# Mutations in a minibinder against cytidine deaminase

The surface of cytidine deaminase covered by this 75-residue minibinder is made mostly of loops, with short stretches of strand and helix. It presents three tyrosines among smaller polar side chains and a few charged ones. The binder meets it mainly with its second helix, joined by the following loop and part of the third helix.

Target sequence: MDRVVEEHVRDASVEPTSPRGDGSAGAPDAREQIQRLIAAARAAREHAYAPYSGYRVGAAALASDGALFTGSNVENASYGLTLCAERVAVAKAVAAGHRPLEAVAIVAEGKAAPCGACRQFLAEFGENLRVYAVGVEDESPVRCWKLSDLLPHSFRLE

Starting binder sequence: SEIYAKFGPEGYKVFQQVRMAMLLFIRFGNVPNPESVFEVMLKLNPHIDPKDLKKKFDEFFDILAEELKDQIDAQ

Modelled complex:
């Protein structure tokens, strides 16, 4: 069953941007790749280590050559050592030599979205990076952002 | 701390567990869900009677929701 990708902008004052390309809905191959990315993230969620919150997140990163890298959150008793799912996925991709990245998908209960710190982390690896977020329920709508719309004022090193 | 003085070391441990769970929800971009957090408190504290745990939990969640209000409202 094909799922329509909906653009969703977290900041209500910013209009949704089109998927990668000329602003039209993606070709069937692009839609299928996005669905594979989401499916990988959904499967990865089952491996989350979340004993302190019970909140399980799965993520997948898409490299420009079509390679997929998955991750899930890894909680730690020391809060600051907790790893977000998208950071795990992206770190694996970068460690395998894949930069820049084209997209990240996140699957979690409720309103899945990258937190502010993860938005900054992701921004290092692609100005045009697309972020997809999907709930865990069947037929959950797919939300999409261009990362720059989520983090219009990123930290820079001079 | 005030929680330690009022609720002892066991109560303080539960308070820190609730705080951790709520901060993790916020970290992952979501609003802390009291039912979900309480289910985790049950799993982490199988030695505490569930009714006693719920009473502590309700008070701790209310305290922490106010303490973390700005972070929660930013969701």
């Amino acid at each position: 069953m094909d799922r329509v990708v909906e653009e969703h902008v977290r900041d209500a004052s910013v209009e949704p941007t089109s998927p990668r390309g000329d602003g039209s809905a993606g070709a069937p191959d692009a839609r299928e790749q996005i669905q594979r990315l989401i499916a990988a993230a959904r499967a990865a969620r089952e491996h989350a280590y979340a004993p302190y919150s019970g909140y399980r997140v799965g993520a997948a990163a898409l490299a420009s050559d079509g390679a997929l890298f998955t991750g899930s959150n890894v909680e730690n008793a020391s809060y600051g050592l907790t790893l977000c799912a998208e950071r795990v996925a992206v770190a694996k991709a970068v460690a395998a030599g894949h930069r820049p990245l084209e997209a990240v998908a996140i699957v979690a209960e409720g309103k899945a979205a990258p937190c502010g710190a993860c938005r900054q982390f992701l921004a290092e690896f692609g100005e045009n990076l697309r972020v997809y977020a999907v709930g865990v329920e069947d037929e959950s709508p797919v939300r999409c952002w261009k990362l720059s719309d989520l983090l219009p004022h990123s930290f820079r090193l001079e | 701390s005030e929680i330690y003085a009022k609720f002892g070391p066991e109560g303080y441990k539960v308070f820190q567990q609730v705080r951790m769970a709520m901060l993790l929800f916020i970290r992952f971009g979501n609003v802390p869900n009291p039912e979900s957090v309480f289910e985790v408190m049950l799993k982490l504290n199988p030695h505490i009677d569930p009714k006693d745990l719920k009473k502590k939990f309700d008070e701790f969640f209310d305290i922490l929701a106010e303490e973390l209000k700005d972070q929660i409202d930013a969701q």

All structures here are computational predictions, and each outcome is calculated from the modelled interface rather than measured. Each trial mutates the reference, meaning the best design so far, and is compared with it. Mutated residues always belong to the binder.

## Trial 1: Tyrosine in place of Phe28

Tyrosine in place of Phe28, on the second helix, is predicted to be harmless, with no clear gain. The phenylalanine rests against target Tyr55, Val57, Asn73, Thr82 and Cys84. Tyrosine keeps the packing with Tyr55 and Cys84 and forms hydrogen bonds to target Asn73 and Glu75. The new bonds may roughly repay the lost packing, and the reference keeps Phe28.

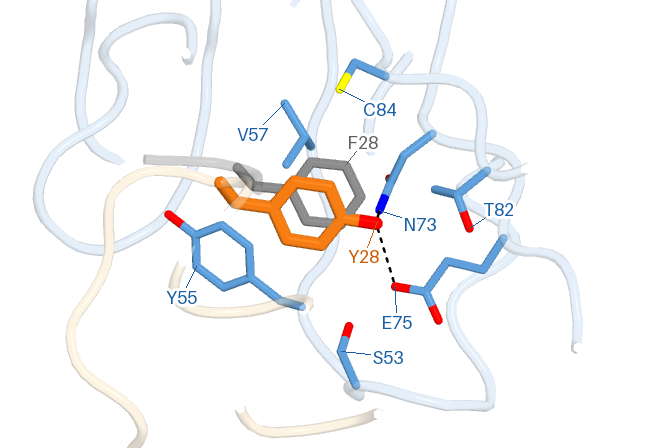
Tyrosine (orange) in place of Phe28 (gray), with target residues in blue, including Tyr55, Asn73, Glu75 and Cys84. These views use one predicted model apiece and draw its polar contacts as dashes; some don't hold up in repeat predictions, and the text doesn't count them.

## Trial 2: Glutamate in place of Arg27

Glutamate in place of Arg27 is predicted to be harmful. This second-helix arginine lies against target Tyr79 and Cys84 and hydrogen-bonds to the backbone of Thr82, although it sits near the like charge of target Arg87. Reversing the charge might seem attractive, yet the variant cannot be placed reliably on the target. Arginine's reach and packing may matter more than the repulsion.

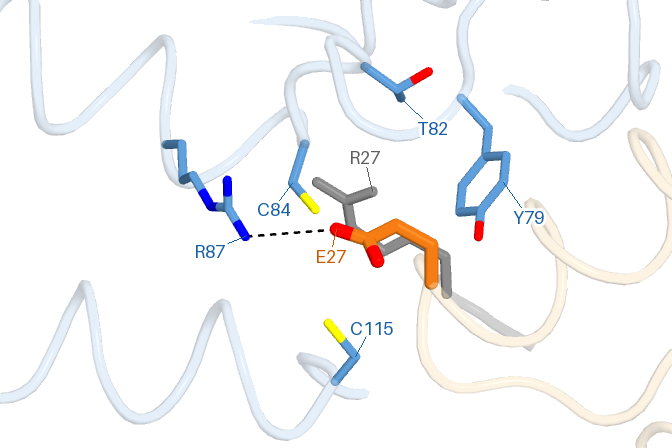
Glutamate in place of Arg27, with target Tyr79, Thr82, Cys84 and Arg87.

## Trial 3: Phenylalanine in place of Leu23 and histidine in place of Arg27

Together, phenylalanine in place of Leu23 and histidine in place of Arg27 are predicted to be harmful. The original residues, one helical turn apart, both touch target Tyr79. The variant has no dependable binding arrangement. Two rigid rings may fit poorly around that tyrosine, but neither mutation can be blamed individually.

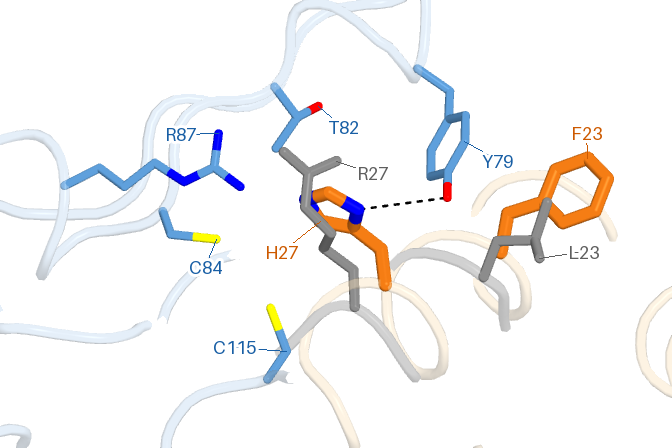
Phenylalanine in place of Leu23 and histidine in place of Arg27, with target Tyr79, Thr82 and Cys84.

## Trial 4: Leucine in place of Val40

Leucine in place of Val40 is predicted to be very harmful. From the third helix, valine contacts the target loop at Tyr52 and Ser53. Leucine adds only one carbon, but the binder's position becomes uncertain, suggesting little room for a longer side chain.

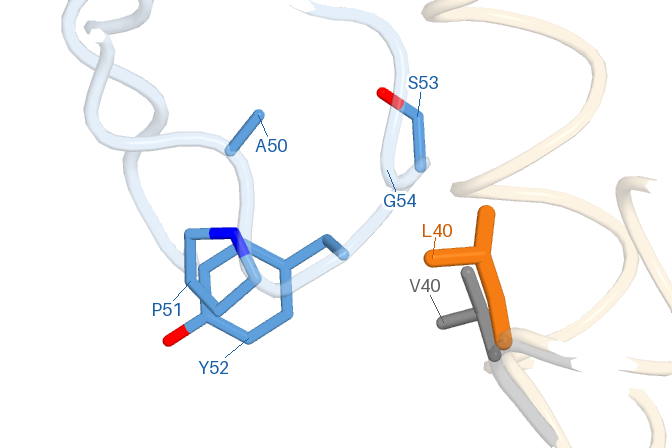
Leucine in place of Val40, overlaid on the reference pose beside target Pro51, Tyr52 and Ser53.

## Trial 5: Phenylalanine in place of Leu24

Putting phenylalanine in place of Leu24 is predicted to be severely harmful. This second-helix leucine sits centrally, surrounded by target Tyr52, Ser53, Glu75, Tyr79 and Thr82. No convincing complex emerges with phenylalanine, whose broad, flat ring may not fit among those neighbours.

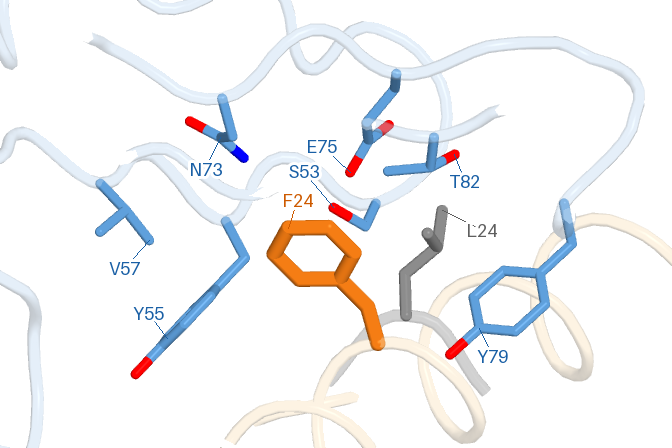
Phenylalanine in place of Leu24, with target Ser53, Glu75, Tyr79 and Thr82.

## Trial 6: Leucine in place of Phe28 and phenylalanine in place of Leu44

Leucine in place of Phe28, paired with phenylalanine in place of Leu44, is predicted to be very harmful. Phe28 has extensive contacts, including target Tyr55 and Cys84, whereas Leu44 on the third helix only grazes target Pro51. The variant's placement is unreliable. Loss of the well-packed ring is a plausible cause, though this pair cannot separate the two effects.

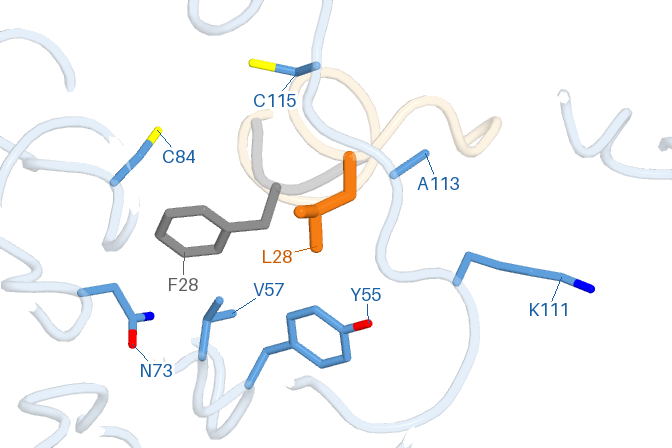
Leucine in place of Phe28, with target Tyr55, Val57, Asn73 and Cys84.

## Trial 7: Isoleucine in place of Leu24

Isoleucine in place of Leu24 is predicted to be strongly harmful. Leucine's contacts, which span target Tyr52 and Tyr79, give way to an uncertain interface. These side chains have the same size and similar hydrophobicity, so shape is the likely issue: isoleucine branches closer to the backbone and is also somewhat less suited to a helix.

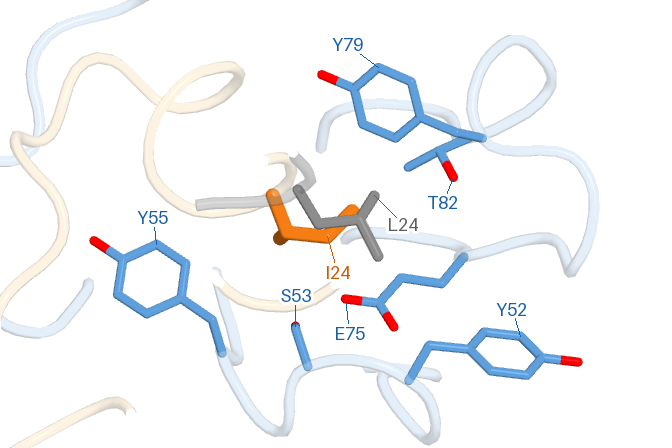
Isoleucine in place of Leu24, with target Tyr52, Ser53, Glu75 and Tyr79.

## Trial 8: Alanine in place of Asn30

Alanine in place of Asn30 is predicted to be helpful. In the loop after the second helix, asparagine touches target Tyr55 and hydrogen-bonds both to it and to the backbone of target Glu109. Alanine retains only the Tyr55 packing, while the backbone of binder Phe28 gains a hydrogen bond to target Lys111.

Polar groups must shed water to bond across an interface, so asparagine's bonds may bring little net benefit, and a smaller residue may let the loop settle better. Ala30 is carried forward in the new reference.

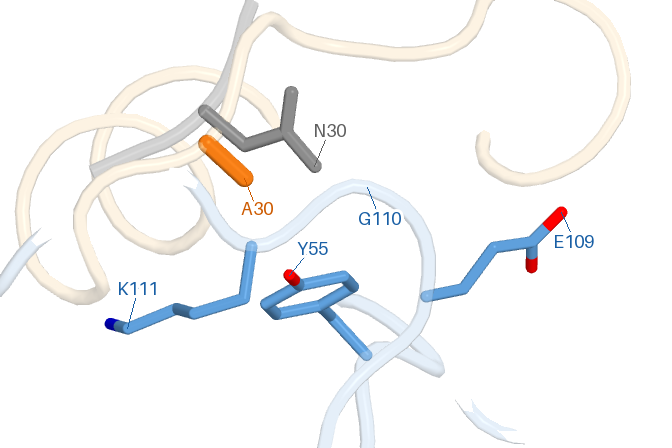
Alanine in place of Asn30, with target Tyr55, Glu109 and Lys111.

## Trial 9: Leucine in place of Gly29

Leucine in place of Gly29 is predicted to be very harmful. This loop glycine only brushes target Lys111, Ala112 and Ala113, yet the leucine variant finds no well-defined position. The loop may need backbone angles that glycine adopts easily, or there may be no space for a side chain.

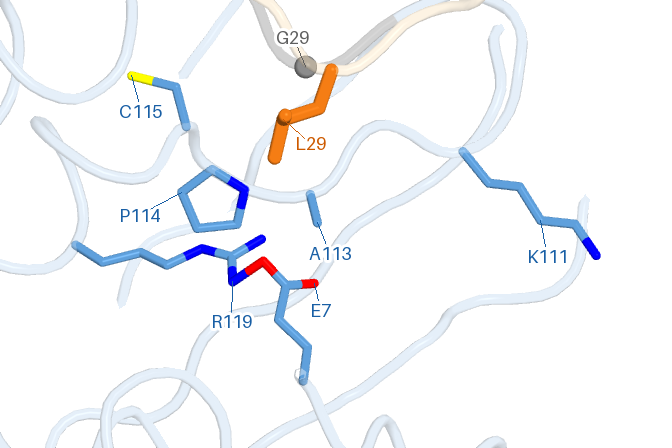
Leucine in place of Gly29, with target Lys111, Ala113, Pro114 and Cys115.

## Trial 10: Methionine in place of Ala21

With methionine in place of Ala21, the effect is predicted to be severely harmful. Alanine's methyl group, on the second helix, meets target Ser53. The modelled complex becomes doubtful with methionine, perhaps because the long side chain holds the helix away from that target loop.

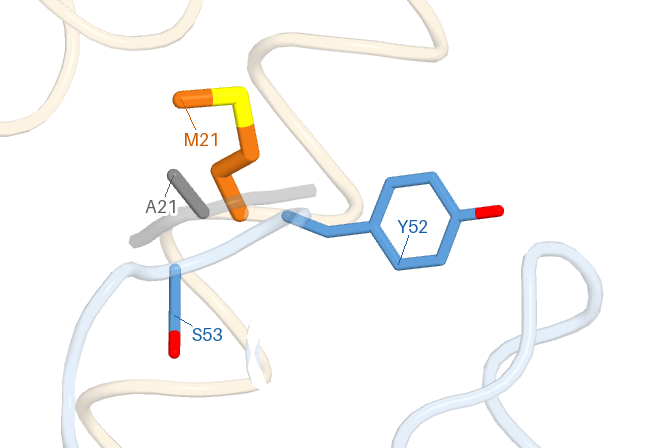
Methionine in place of Ala21, with target Tyr52 and Ser53.

## Trial 11: Leucine in place of Phe28

On its own, leucine in place of Phe28 is predicted to be very harmful. In the reference, the ring contacts target Tyr55, Asn73, Glu75, Thr82 and Cys84, and the backbone bonds to Lys111. Leucine leaves no trustworthy interface to inspect. Since tyrosine is tolerated, this site appears to need the breadth of an aromatic ring. This mutation could also account for the outcome of trial 6.

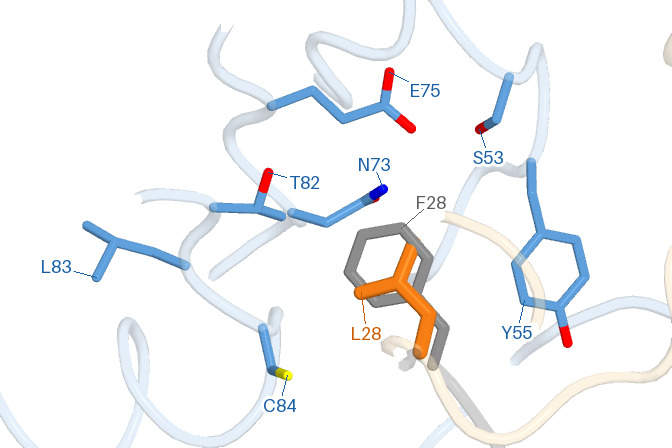
Leucine in place of Phe28, with target Tyr55, Asn73, Glu75, Thr82 and Cys84.

## Trial 12: Lysine in place of Leu24

Lysine in place of Leu24 is predicted to be strongly harmful. Target Glu75 is among leucine's neighbours and could in principle offer a salt bridge, but the variant cannot be positioned with confidence. Losing leucine's branched shape while burying a charge probably costs too much.

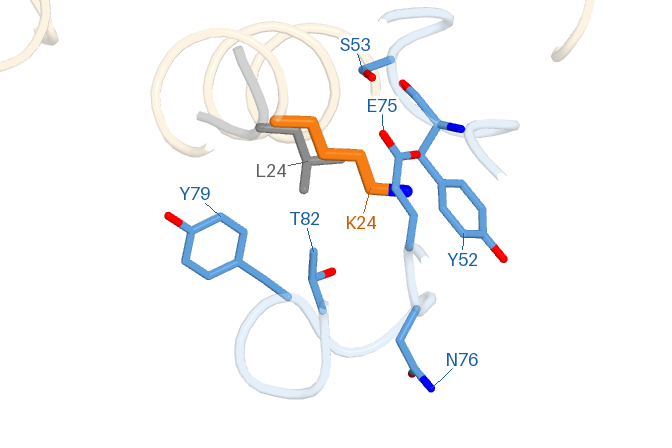
Lysine in place of Leu24, overlaid on the reference pose among target Tyr52, Glu75, Tyr79 and Thr82.

## Trial 13: Histidine in place of Leu24

Histidine in place of Leu24 is predicted to be very harmful. It touches the same target residues as leucine and adds hydrogen bonds to target Thr82 and the backbone of Asn76, while binder Phe28 loses its backbone bond to target Lys111. These contacts do not readily explain so large a drop. Burying a polar ring may carry a cost that the new bonds cannot repay.

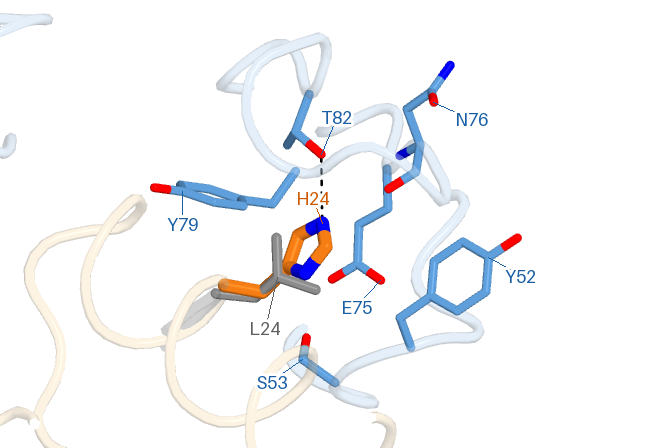
Histidine in place of Leu24, with target Glu75, Asn76, Tyr79 and Thr82.

## Trial 14: Arginine in place of Phe25

Introducing arginine in place of Phe25 is predicted to be helpful. The second-helix phenylalanine leans on target Ser53 and Tyr55. Arginine still lies against Tyr55 and now hydrogen-bonds to the Ser53 backbone. Its long stem and hydrogen-donating tip seem well matched to an aromatic ring beside a backbone carbonyl.

The gain comes despite losing the bond from binder Phe28 to target Lys111 and the contact from binder Val40 to target Tyr52, so neither appears essential. Arg25 joins Ala30 in the reference.

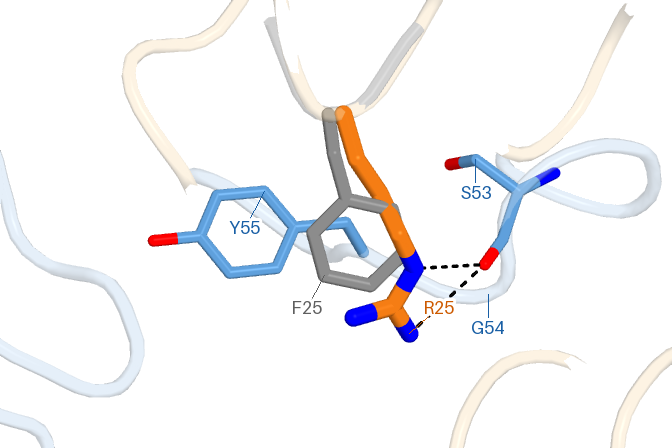
Arginine in place of Phe25, with target Ser53, Gly54 and Tyr55.

## Trial 15: Valine in place of Leu23 and tyrosine in place of Leu24

The combination of valine in place of Leu23 and tyrosine in place of Leu24 is predicted to be severely harmful. Valine preserves the contact with target Tyr79, while the new tyrosine loses target Tyr52 and gains a hydrogen bond to Thr82. Binder Arg27 also rearranges: it gives up its bonds to the backbones of target Tyr79 and Thr82 and its Thr82 packing, instead bonding to the Tyr79 side chain and touching Cys115. Crowding at position 24 would fit the earlier trials, but valine may contribute.

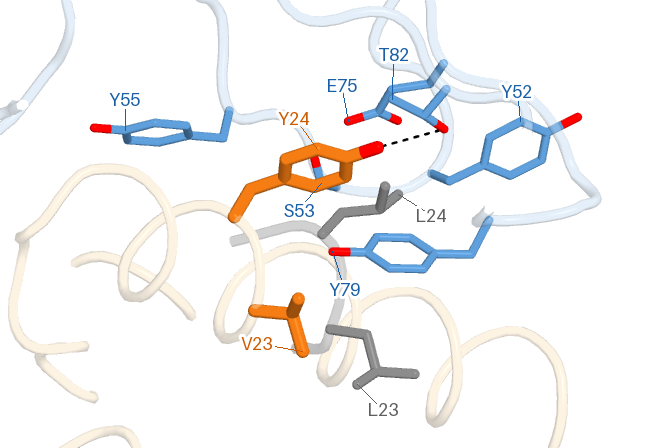
Valine in place of Leu23 and tyrosine in place of Leu24, with target Tyr52, Tyr79 and Thr82.

## Trial 16: Aspartate in place of Arg25

Aspartate in place of Arg25 is predicted to be very harmful. Arginine bonds to the backbone of target Ser53 and rests on Tyr55, whereas aspartate leaves the binding arrangement unresolved. A short carboxylate cannot donate that bond, and probably lacks the packing surface that both arginine and phenylalanine provide.

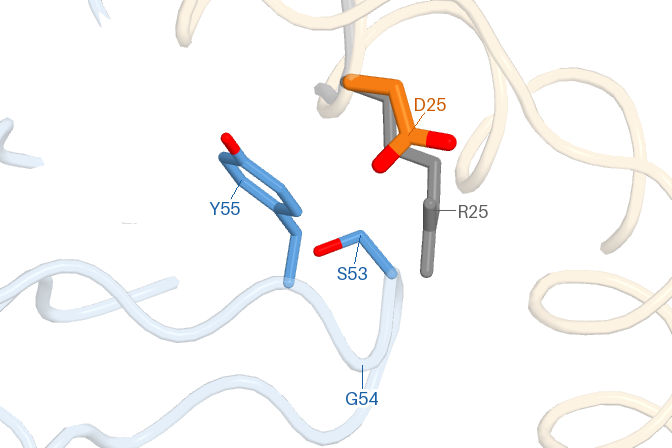
Aspartate in place of Arg25, with target Ser53, Gly54 and Tyr55.

## Trial 17: Lysine in place of Arg27 and tyrosine in place of Phe61

Lysine in place of Arg27 and tyrosine in place of Phe61 are jointly predicted to be helpful. Lysine drops arginine's hydrogen bonds to the backbones of target Tyr79 and Thr82, but stays packed against both and adds Cys84. Its positive charge remains near target Arg87. Binder position 61, on the fourth helix, makes no consistent target contact with either ring, though it could act through the fold. Neither mutation can take sole credit, and both are carried forward.

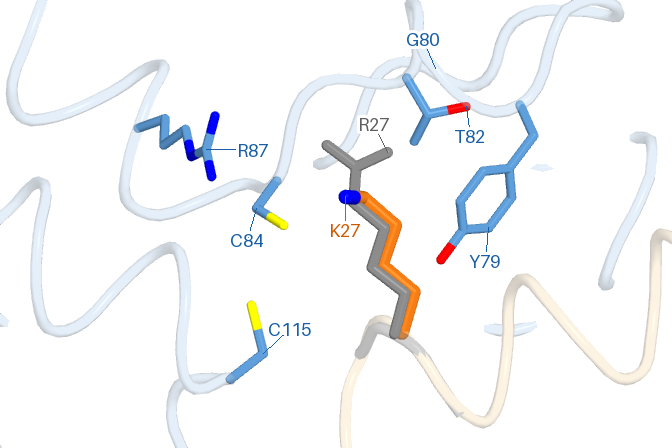
Lysine in place of Arg27, with target Tyr79, Thr82, Cys84 and Arg87.

## The design with Arg25, Lys27, Ala30 and Tyr61

The best design overall comes from trial 17. It is predicted to be far better than the start, and its interface is modelled with confidence.

Final binder sequence: SEIYAKFGPEGYKVFQQVRMAMLLRIKFGAVPNPESVFEVMLKLNPHIDPKDLKKKFDEFYDILAEELKDQIDAQ

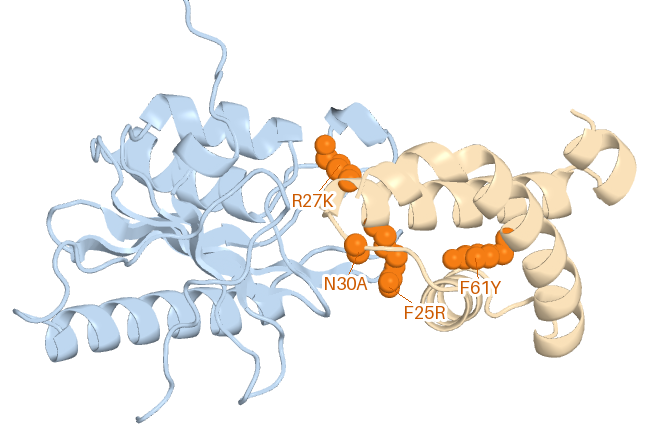
The whole final complex, with the target pale blue, the binder pale orange and side chains that differ from the start as orange spheres.

## What this target wants from a binder

The predictions favor an interface built around binder Leu24 and Phe28. Position 24 appears to need leucine's particular shape between target Tyr52 and Tyr79, while position 28 needs an aromatic ring, phenylalanine or tyrosine, against target Tyr55 and Cys84. Binder Met20 and Leu23 add hydrophobic contact with target Tyr79.

Around this core, the favored side chains are long and flexible: arginine at 25, reaching target Ser53 and Tyr55, and lysine or arginine at 27, lying along target Tyr79 and Thr82. Small residues are preferred at binder Ala21, Gly29, Ala30 and Val40.

The predictions argue against extra bulk at 21, 29 and 40, acidic residues at 25 and 27, and losing the ring at 28. They also discourage trading the fit of Leu24 for additional hydrogen bonds.